# Designing a minibinder against a PglD N-terminal domain-containing protein

The binder covers a surface made mostly of loops, along with a short stretch of helix, on a PglD N-terminal domain-containing protein from Bacteroidota.

Target sequence: MNRLAIYGAGGMGRETACVVSRINKKAPDTWHLVGFFDDGIPAGTATAFGPVLGGIDQINAERSPLAVAIAIGNPQIISRIVQEITNPNISFPNIIDPTTDFMHPESLKMGHGNILCPGCRISCNVEIGHFNILNGDVSLRHDVTLGSCNSLMPGVKVSGGTTLGNRNFFGLASSATQYLTIANDVRVGAGAIVMQNITSAGLYTGIPAQKKK

The starting design, a 94-residue helical minibinder: MGEYKPPKATTRADALFNVIFNRQVEARAIFRELPDEDRPEFARRYREYIEDVRRAHDEAGPDDDDADLIARLERQADDALEAMERKAEEAARR

Co-folded model of the target and the binder:
């Protein structure tokens, strides 16, 4: 049985704990969830899913193999936490809800540390990097390329051929049309529809999404 | 599943992110599965890779963008190398 901890004891972390339970229900004894790590919450704090065990220092001090899921919604914080975990005993598994629909698993390329929540749909020829969070009902269509450390909130849809870089945030129910390039450090507001390439960091809202400022 | 390839970078800082951050995640996965006897050579080769990446970045010259991200990436590489080297040394002493 593989020991698993979740970094982040907030809402995303507790939802990730739910996904872990659902994985274990489908395939018993896949994960042994030992608790949470969070640098903003005191060690010993109880949650419905287990205790907070400490922060990054405790992860880096772990002397035996431990899988850690990074369940933080803010892309820049995801990146920083991963950069601060240097302990070679730590692995970063993909935590994938059993209801995720992979239309063509044979063409899928997926890295490490991703979290896919219930209802996600992944088409063919999709490439997914590292430490992405696809919250509930996220859809990635054919030939989508997703970099690393992106957070896609519930209901986000990325149309075919579109490329998302790194550390982007897509708010609730937002979307991107086909064959776009969306670079890095972009925040897309809830309900917005990106209809043009985005090459500069910033907040984009509305339909069509336009840079705010 | 096939090998992940990162999206095309649009800035020098983001190209470096792909070369360091993404490669570091992959290297850690490989290092973890290696027998103790193979870990010192892996760590040495990974150090050479990081040194090559740094040289290429320096030869391209300073970029106009995210110096803070670049600094964090370079510290990530150093910290990961130190941790791998420490682990390899512990195995040798057992």
């Amino acid at each position: 049985m593989n020991r698993l901890a979740i970094y982040g004891a907030g809402g995303m972390g507790r939802e990730t704990a739910c996904v872990v339970s659902r994985i274990n229900k489908k395939a018993p004894d896949t994960w042994h969830l030992v608790g949470f790590f969070d640098d903003g919450i005191p060690a010993g704090t109880a949650t419905a899913f287990g205790p907070v065990l400490g922060g990054i220092d405790q992860i880096n001090a772990e002397r035996s193999p431990l899988a850690v899921a990074i369940a933080i919604g803010n892309p820049q914080i995801i990146s920083r936490i991963v950069q601060e975990i240097t302990n070679p005993n730590i692995s970063f598994p993909n935590i994938i809800d059993p209801t995720t629909d992979f239309m063509h698993p044979e063409s899928l390329k997926m890295g490490h540390g991703n979290i896919l929540c219930p209802g996600c749909r992944i088409s063919c020829n999709v490439e997914i990097g590292h430490f992405n969070i696809l919250n509930g009902d996220v859809s990635l269509r054919h030939d989508v390329t997703l970099g690393s450390c992106n957070s896609l909130m519930p209901g986000v849809k990325v149309s075919g051929g579109t490329t998302l870089g790194n550390r982007n945030f897509f708010g609730l129910a937002s979307s991107a049309t086909q064959y776009l390039t969306i670079a890095n450090d972009v925040r897309v507001g809830a309900g917005a529809i990106v209809m043009q390439n985005i090459t500069s960091a910033g907040l984009y809202t509305g339909i069509p999404a336009q840079k705010k400022k | 599943m096939g090998e992940y390839k990162p999206p095309k970078a649009t800035t020098r800082a983001d190209a470096l992110f792909n070369v360091i951050f993404n490669r570091q995640v992959e290297a850690r996965a490989i290092f973890r599965e290696l027998p103790d006897e193979d870990r010192p050579e892996f760590a040495r080769r990974y150090r050479e890779y990081i040194e090559d990446v740094r040289r290429a970045h320096d030869e391209a010259g300073p970029d106009d963008d995210d110096a803070d991200l670049i600094a964090r990436l370079e510290r990530q590489a150093d910290d990961a190398l130190e941790a791998m080297e420490r682990k390899a040394e512990e195995a040798a002493r057992r």

All structures and outcomes here are computed rather than measured, so experiments might disagree. Each trial changes the best binder so far, called the parent.

## 1. Positions 28 and 32

With the parent as baseline, changing arginine 28 to methionine and arginine 32 to tyrosine sharply lowers predicted affinity. In the parent's first helix, Arg28 hydrogen-bonds to the backbone of target Ile85 and Asn87, while Arg32 rests against target Ser91. Methionine cannot donate those bonds, a plausible cost, but the variant has no reliable bound structure and neither change is isolated. Both are dropped.

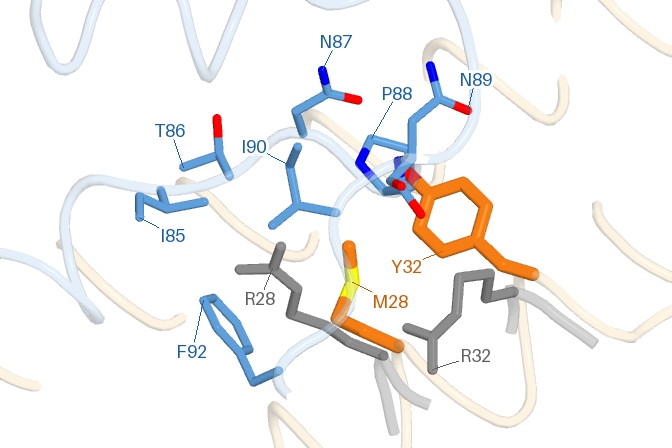
Arginine 28 to methionine and arginine 32 to tyrosine, overlaid on the parent's pose near target Ile85 and Asn87, with old side chains gray, new ones orange and target residues blue. Only one of the repeated predictions is pictured each time, with dashes for its possible hydrogen bonds; the text counts only contacts that most of the models share.

## 2. Positions 31 and 72

Changing phenylalanine 31 to leucine and arginine 72 to tryptophan is a probable large impairment. Binder Phe31, in helix 1, lies against target Pro88, and Arg72, in helix 3, grazes target Arg80 and Gln83. The variant cannot be placed confidently, so lost aromatic packing and added bulk are only candidate causes. The parent stays.

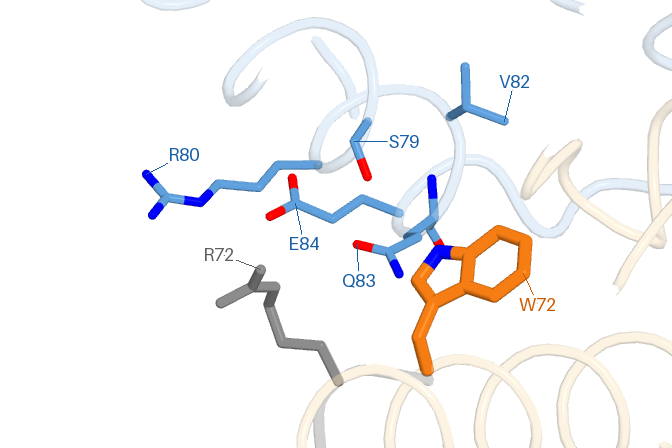
Arginine 72 to tryptophan, overlaid on the parent's pose near target Arg80 and Gln83.

## 3. Position 4

Relative to the parent, tyrosine 4 to tryptophan is predicted to favor complex formation. In the binder's N-terminal loop, tyrosine covers target Ile128, Gly129 and His130. Tryptophan keeps these, reaches target Glu127 and Gly147, and hydrogen-bonds to the backbone of Leu146. Its broad ring and NH donor probably suit the accessible backbone of these glycine-containing loops. Trp4 is carried forward.

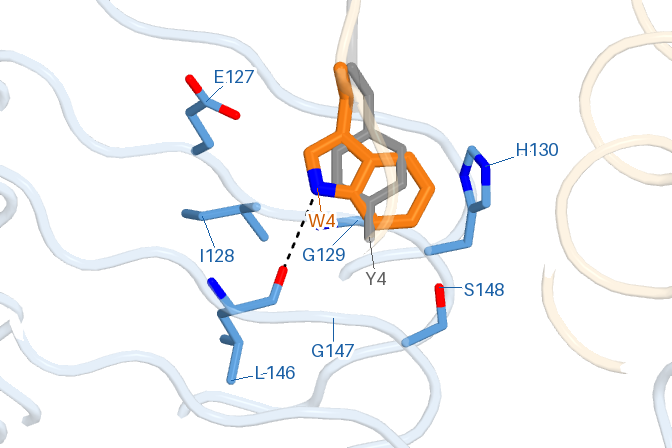
Tyrosine 4 to tryptophan, beside target Glu127 through His130 and Leu146.

## 4. Positions 1 and 7

The binder with methionine 1 to isoleucine and proline 7 to leucine is predicted to underperform the parent badly. Position 1 hardly engages the target either way, while Leu7 trades target Thr163 for Thr145. Binder Trp4 and Glu26 lose their hydrogen bonds to the target. Proline's rigidity may help position the loop, though the pairing leaves this uncertain. Neither change is kept.

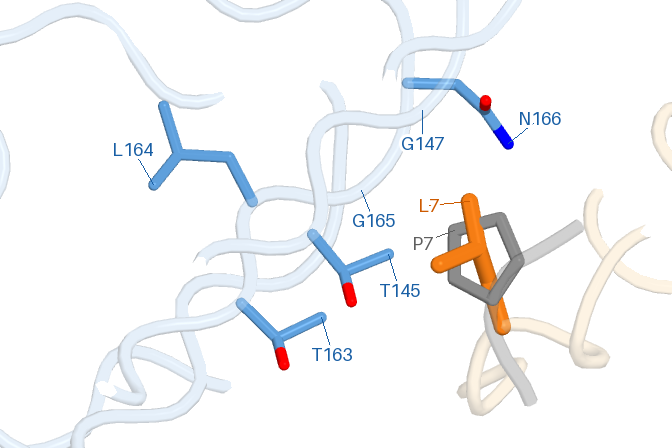
Proline 7 to leucine, near target Thr145, Gly147 and Thr163.

## 5. Positions 76 and 79

Changing glutamine 76 to asparagine and aspartate 79 to alanine helps modelled binding. Both shorten side chains in helix 3. Asn76 still touches target Gln83 but lacks glutamine's hydrogen bond, and Ala79 only brushes target Thr86, which binder Ala80 now meets. Removing a charge may make this patch easier to bury, but the contacts offer no clear explanation. Both changes carry forward.

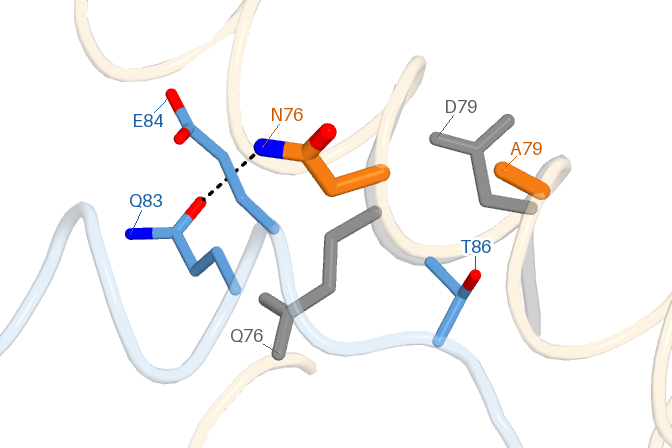
Glutamine 76 to asparagine and aspartate 79 to alanine, opposite target Gln83 and Thr86.

## 6. Positions 17 and 32

After changing phenylalanine 17 to tryptophan and arginine 32 to glutamine, predicted binding is enhanced. In helix 1, the larger ring keeps target Asn166 and Arg167 and adds Ser148 and Cys149. Binder Gln32 stays against target Ser91, and its amide gains hydrogen bonds to the backbone of Pro88 and Ile90. Either change could account for the gain, and both join the parent.

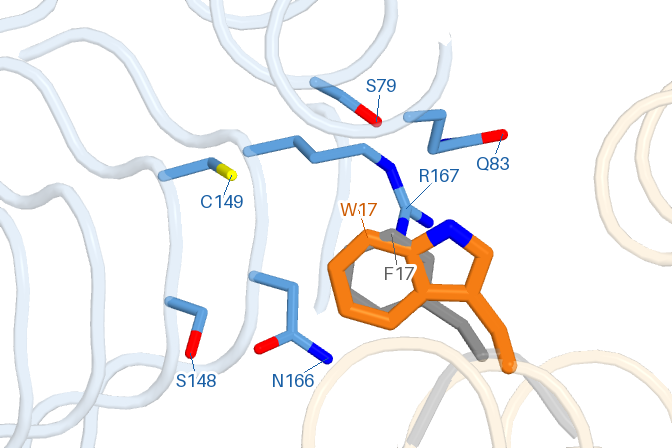
Phenylalanine 17 to tryptophan, among target Ser148, Cys149, Asn166 and Arg167.

## 7. Position 80

Against the parent, alanine 80 to leucine lowers computed affinity. This helix 3 residue keeps its contact with target Thr86 and now reaches Pro88, but binder Lys87 loses its packing against target Pro88 and Asn89. The extra bulk appears to displace a useful neighbor, and Ala80 stays.

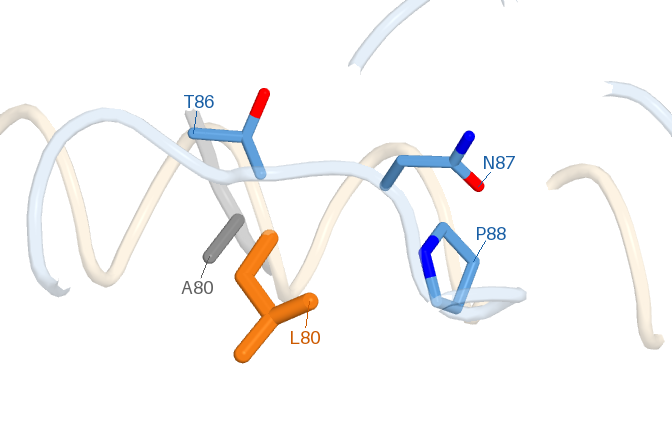
Alanine 80 to leucine, beside target Thr86, Asn87 and Pro88.

## 8. Position 22

Asparagine 22 to histidine is a probable impairment. In helix 1, Asn22 lies against target His130 and hydrogen-bonds to Ser148. Histidine loses that bond and most of the packing, and binder Trp4 loses its own hydrogen bond. The ring probably fits poorly where a compact amide sits well. The parent keeps Asn22.

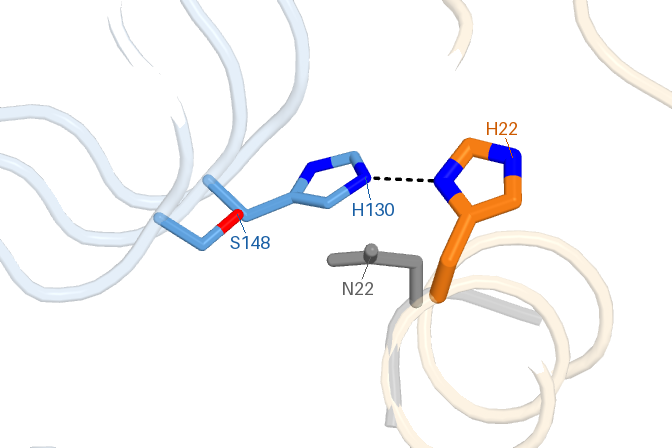
Asparagine 22 to histidine, with target His130 and Ser148.

## 9. Position 51

Relative to the parent, glutamate 51 to aspartate seems to leave modelled complex formation about the same. Neither side chain makes steady target contact from helix 2, and the charge is preserved, which likely explains the lack of effect. The change is not adopted.

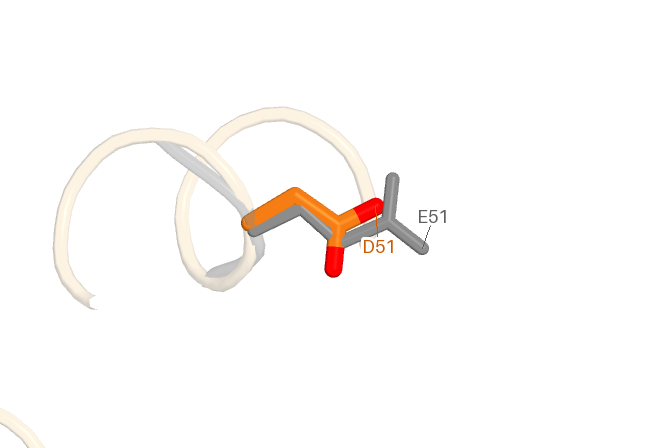
Glutamate 51 to aspartate, with no target residue near enough to show.

## 10. Positions 5 and 80

The binder with lysine 5 to arginine and alanine 80 to leucine is expected to underperform the parent. Either basic residue at loop position 5 only skims target Glu127. Leu80 again reaches target Pro88, and binder Lys87 loses packing against target Asn89. Given trial 7, leucine is the likelier cause. Both changes are discarded.

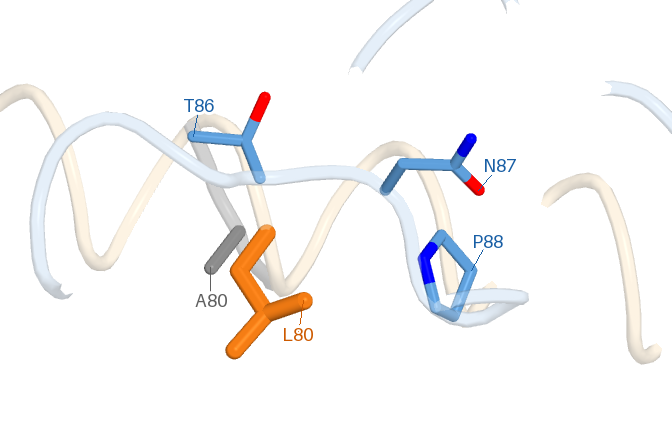
Alanine 80 to leucine, near target Thr86 and Pro88.

## 11. Position 87

Lysine 87 to tyrosine hurts predicted binding. From helix 3, lysine lies along target Pro88 and Asn89 and hydrogen-bonds to the latter. Tyrosine retains only the proline contact, suggesting that a flexible chain reaches this polar partner better than a rigid ring does. Lys87 stays.

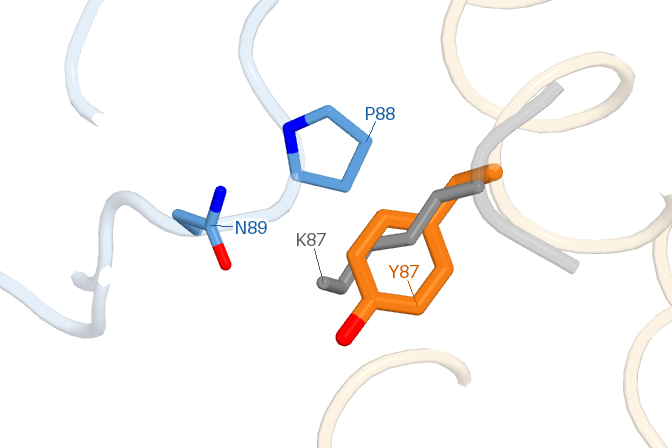
Lysine 87 to tyrosine, beside target Pro88 and Asn89.

## 12. Positions 14 and 32

After changing aspartate 14 to lysine and glutamine 32 to tyrosine, predicted binding is greatly reduced, and no dependable complex emerges. Binder Asp14, in helix 1, forms a salt bridge with target Arg167 and a hydrogen bond with Asn184. Lysine would put like charges together, while tyrosine removes the amide that binds the target backbone. Either could be responsible, and the parent stands.

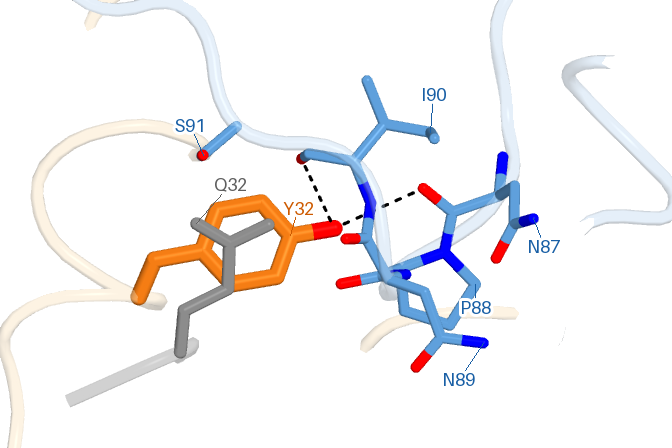
Glutamine 32 to tyrosine, near target Pro88, Ile90 and Ser91.

## 13. Positions 4 and 76

With the parent as baseline, tryptophan 4 to phenylalanine with asparagine 76 to methionine lowers predicted affinity steeply. Phe4 lacks the donor for the backbone of target Leu146 and loses touch with Glu127 and His130. Met76 keeps target Gln83 and adds Glu84. The losses at position 4 fit trial 3, although methionine may contribute. Neither change is retained.

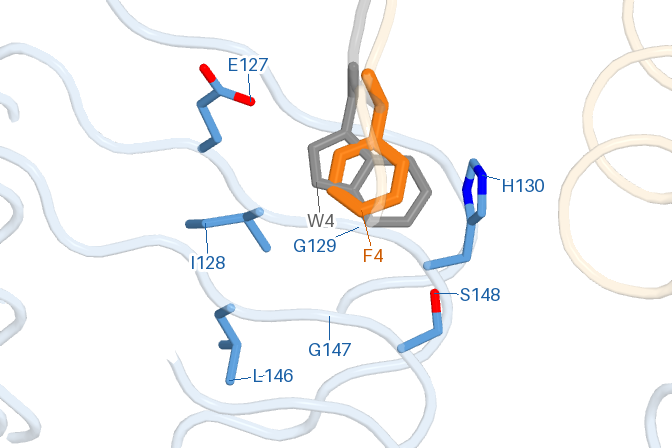
Tryptophan 4 to phenylalanine, beside target Glu127, His130 and Leu146.

## 14. Positions 14 and 21

Changing aspartate 14 to tyrosine and phenylalanine 21 to leucine is a probable severe impairment. Tyrosine gives up the salt bridge to target Arg167. Binder Phe21, in helix 1, nestles among target Val82, Gln83, Phe131, Ser148 and Cys149, a partly hydrophobic patch that leucine may underfill. The variant has no trustworthy placement, and the two effects cannot be separated. The parent stays.

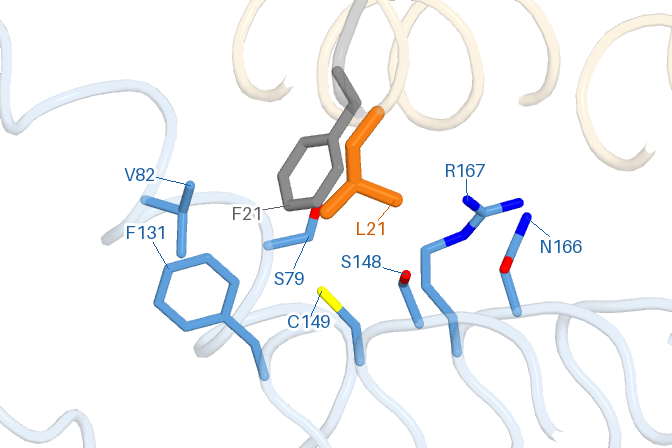
Phenylalanine 21 to leucine, among target Val82, Phe131 and Cys149.

## 15. Positions 22 and 76

Relative to the parent, asparagine 22 to leucine with asparagine 76 to glycine is predicted to strongly disfavor complex formation. Leu22 still meets target His130 but cannot hydrogen-bond to Ser148, and binder Trp4 loses its bond too, echoing trial 8. Gly76 scarcely reaches target Gln83 and may also loosen helix 3. Both changes are dropped.

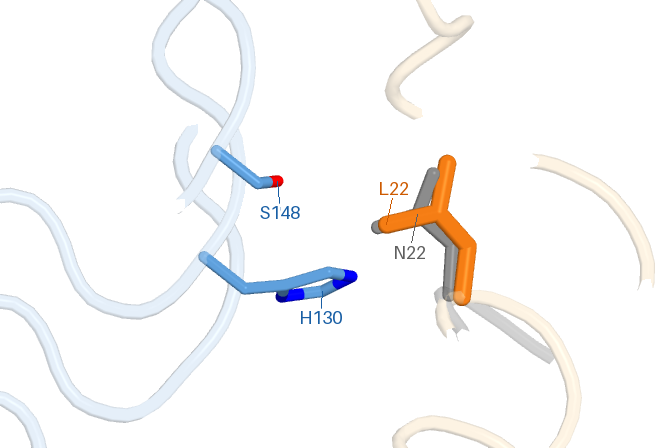
Asparagine 22 to leucine, with target His130 and Ser148.

## 16. Position 26

The binder with glutamate 26 to phenylalanine falls far short of the parent in predicted binding. Glu26, in helix 1, hydrogen-bonds to target His130, which phenylalanine cannot do. That loss or the ring's bulk may be the cause, but no confident bound structure is available to check. Glu26 stays.

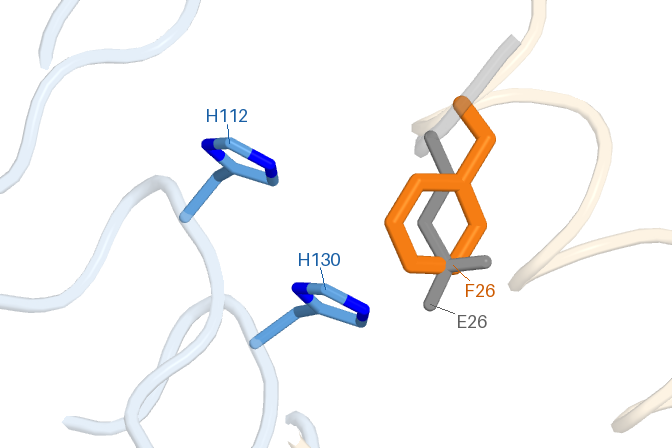
Glutamate 26 to phenylalanine, near target His112 and His130.

## What the predictions favor

The best design comes from trial 6 and is predicted to bind far better than the start. It carries Trp4, Trp17, Gln32, Asn76 and Ala79.

Final sequence: MGEWKPPKATTRADALWNVIFNRQVEARAIFQELPDEDRPEFARRYREYIEDVRRAHDEAGPDDDDADLIARLERNADAALEAMERKAEEAARR

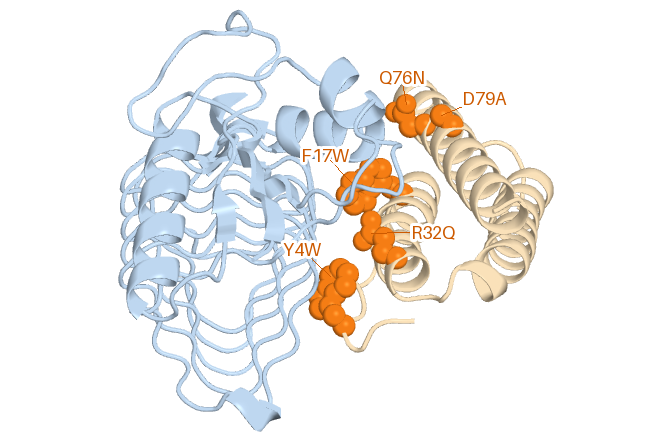
The final complex, with the target pale blue, the binder pale orange and side chains that differ from the start as orange spheres.

The predictions favor a binder that combines aromatic packing with hydrogen bonds to the target's loops. Single changes give the clearest evidence: tryptophan at 4 for the backbone of target Leu146, asparagine at 22 for target Ser148, glutamate at 26 for target His130, lysine at 87 for target Asn89, and a small residue at 80.

Paired changes give more tentative support to proline at 7, an acid at 14 opposite target Arg167, and aromatics at 17, 21 and 31. They also point to Arg28 and Gln32 as donors to the target backbone, and to the short, neutral Asn76 and Ala79 in helix 3.

The predictions discourage adding bulk at 80 and replacing the hydrogen-bonding side chains at 22, 26 and 87 with rings or purely hydrophobic groups. Larger side chains fare best where they add contacts while preserving those of their neighbors.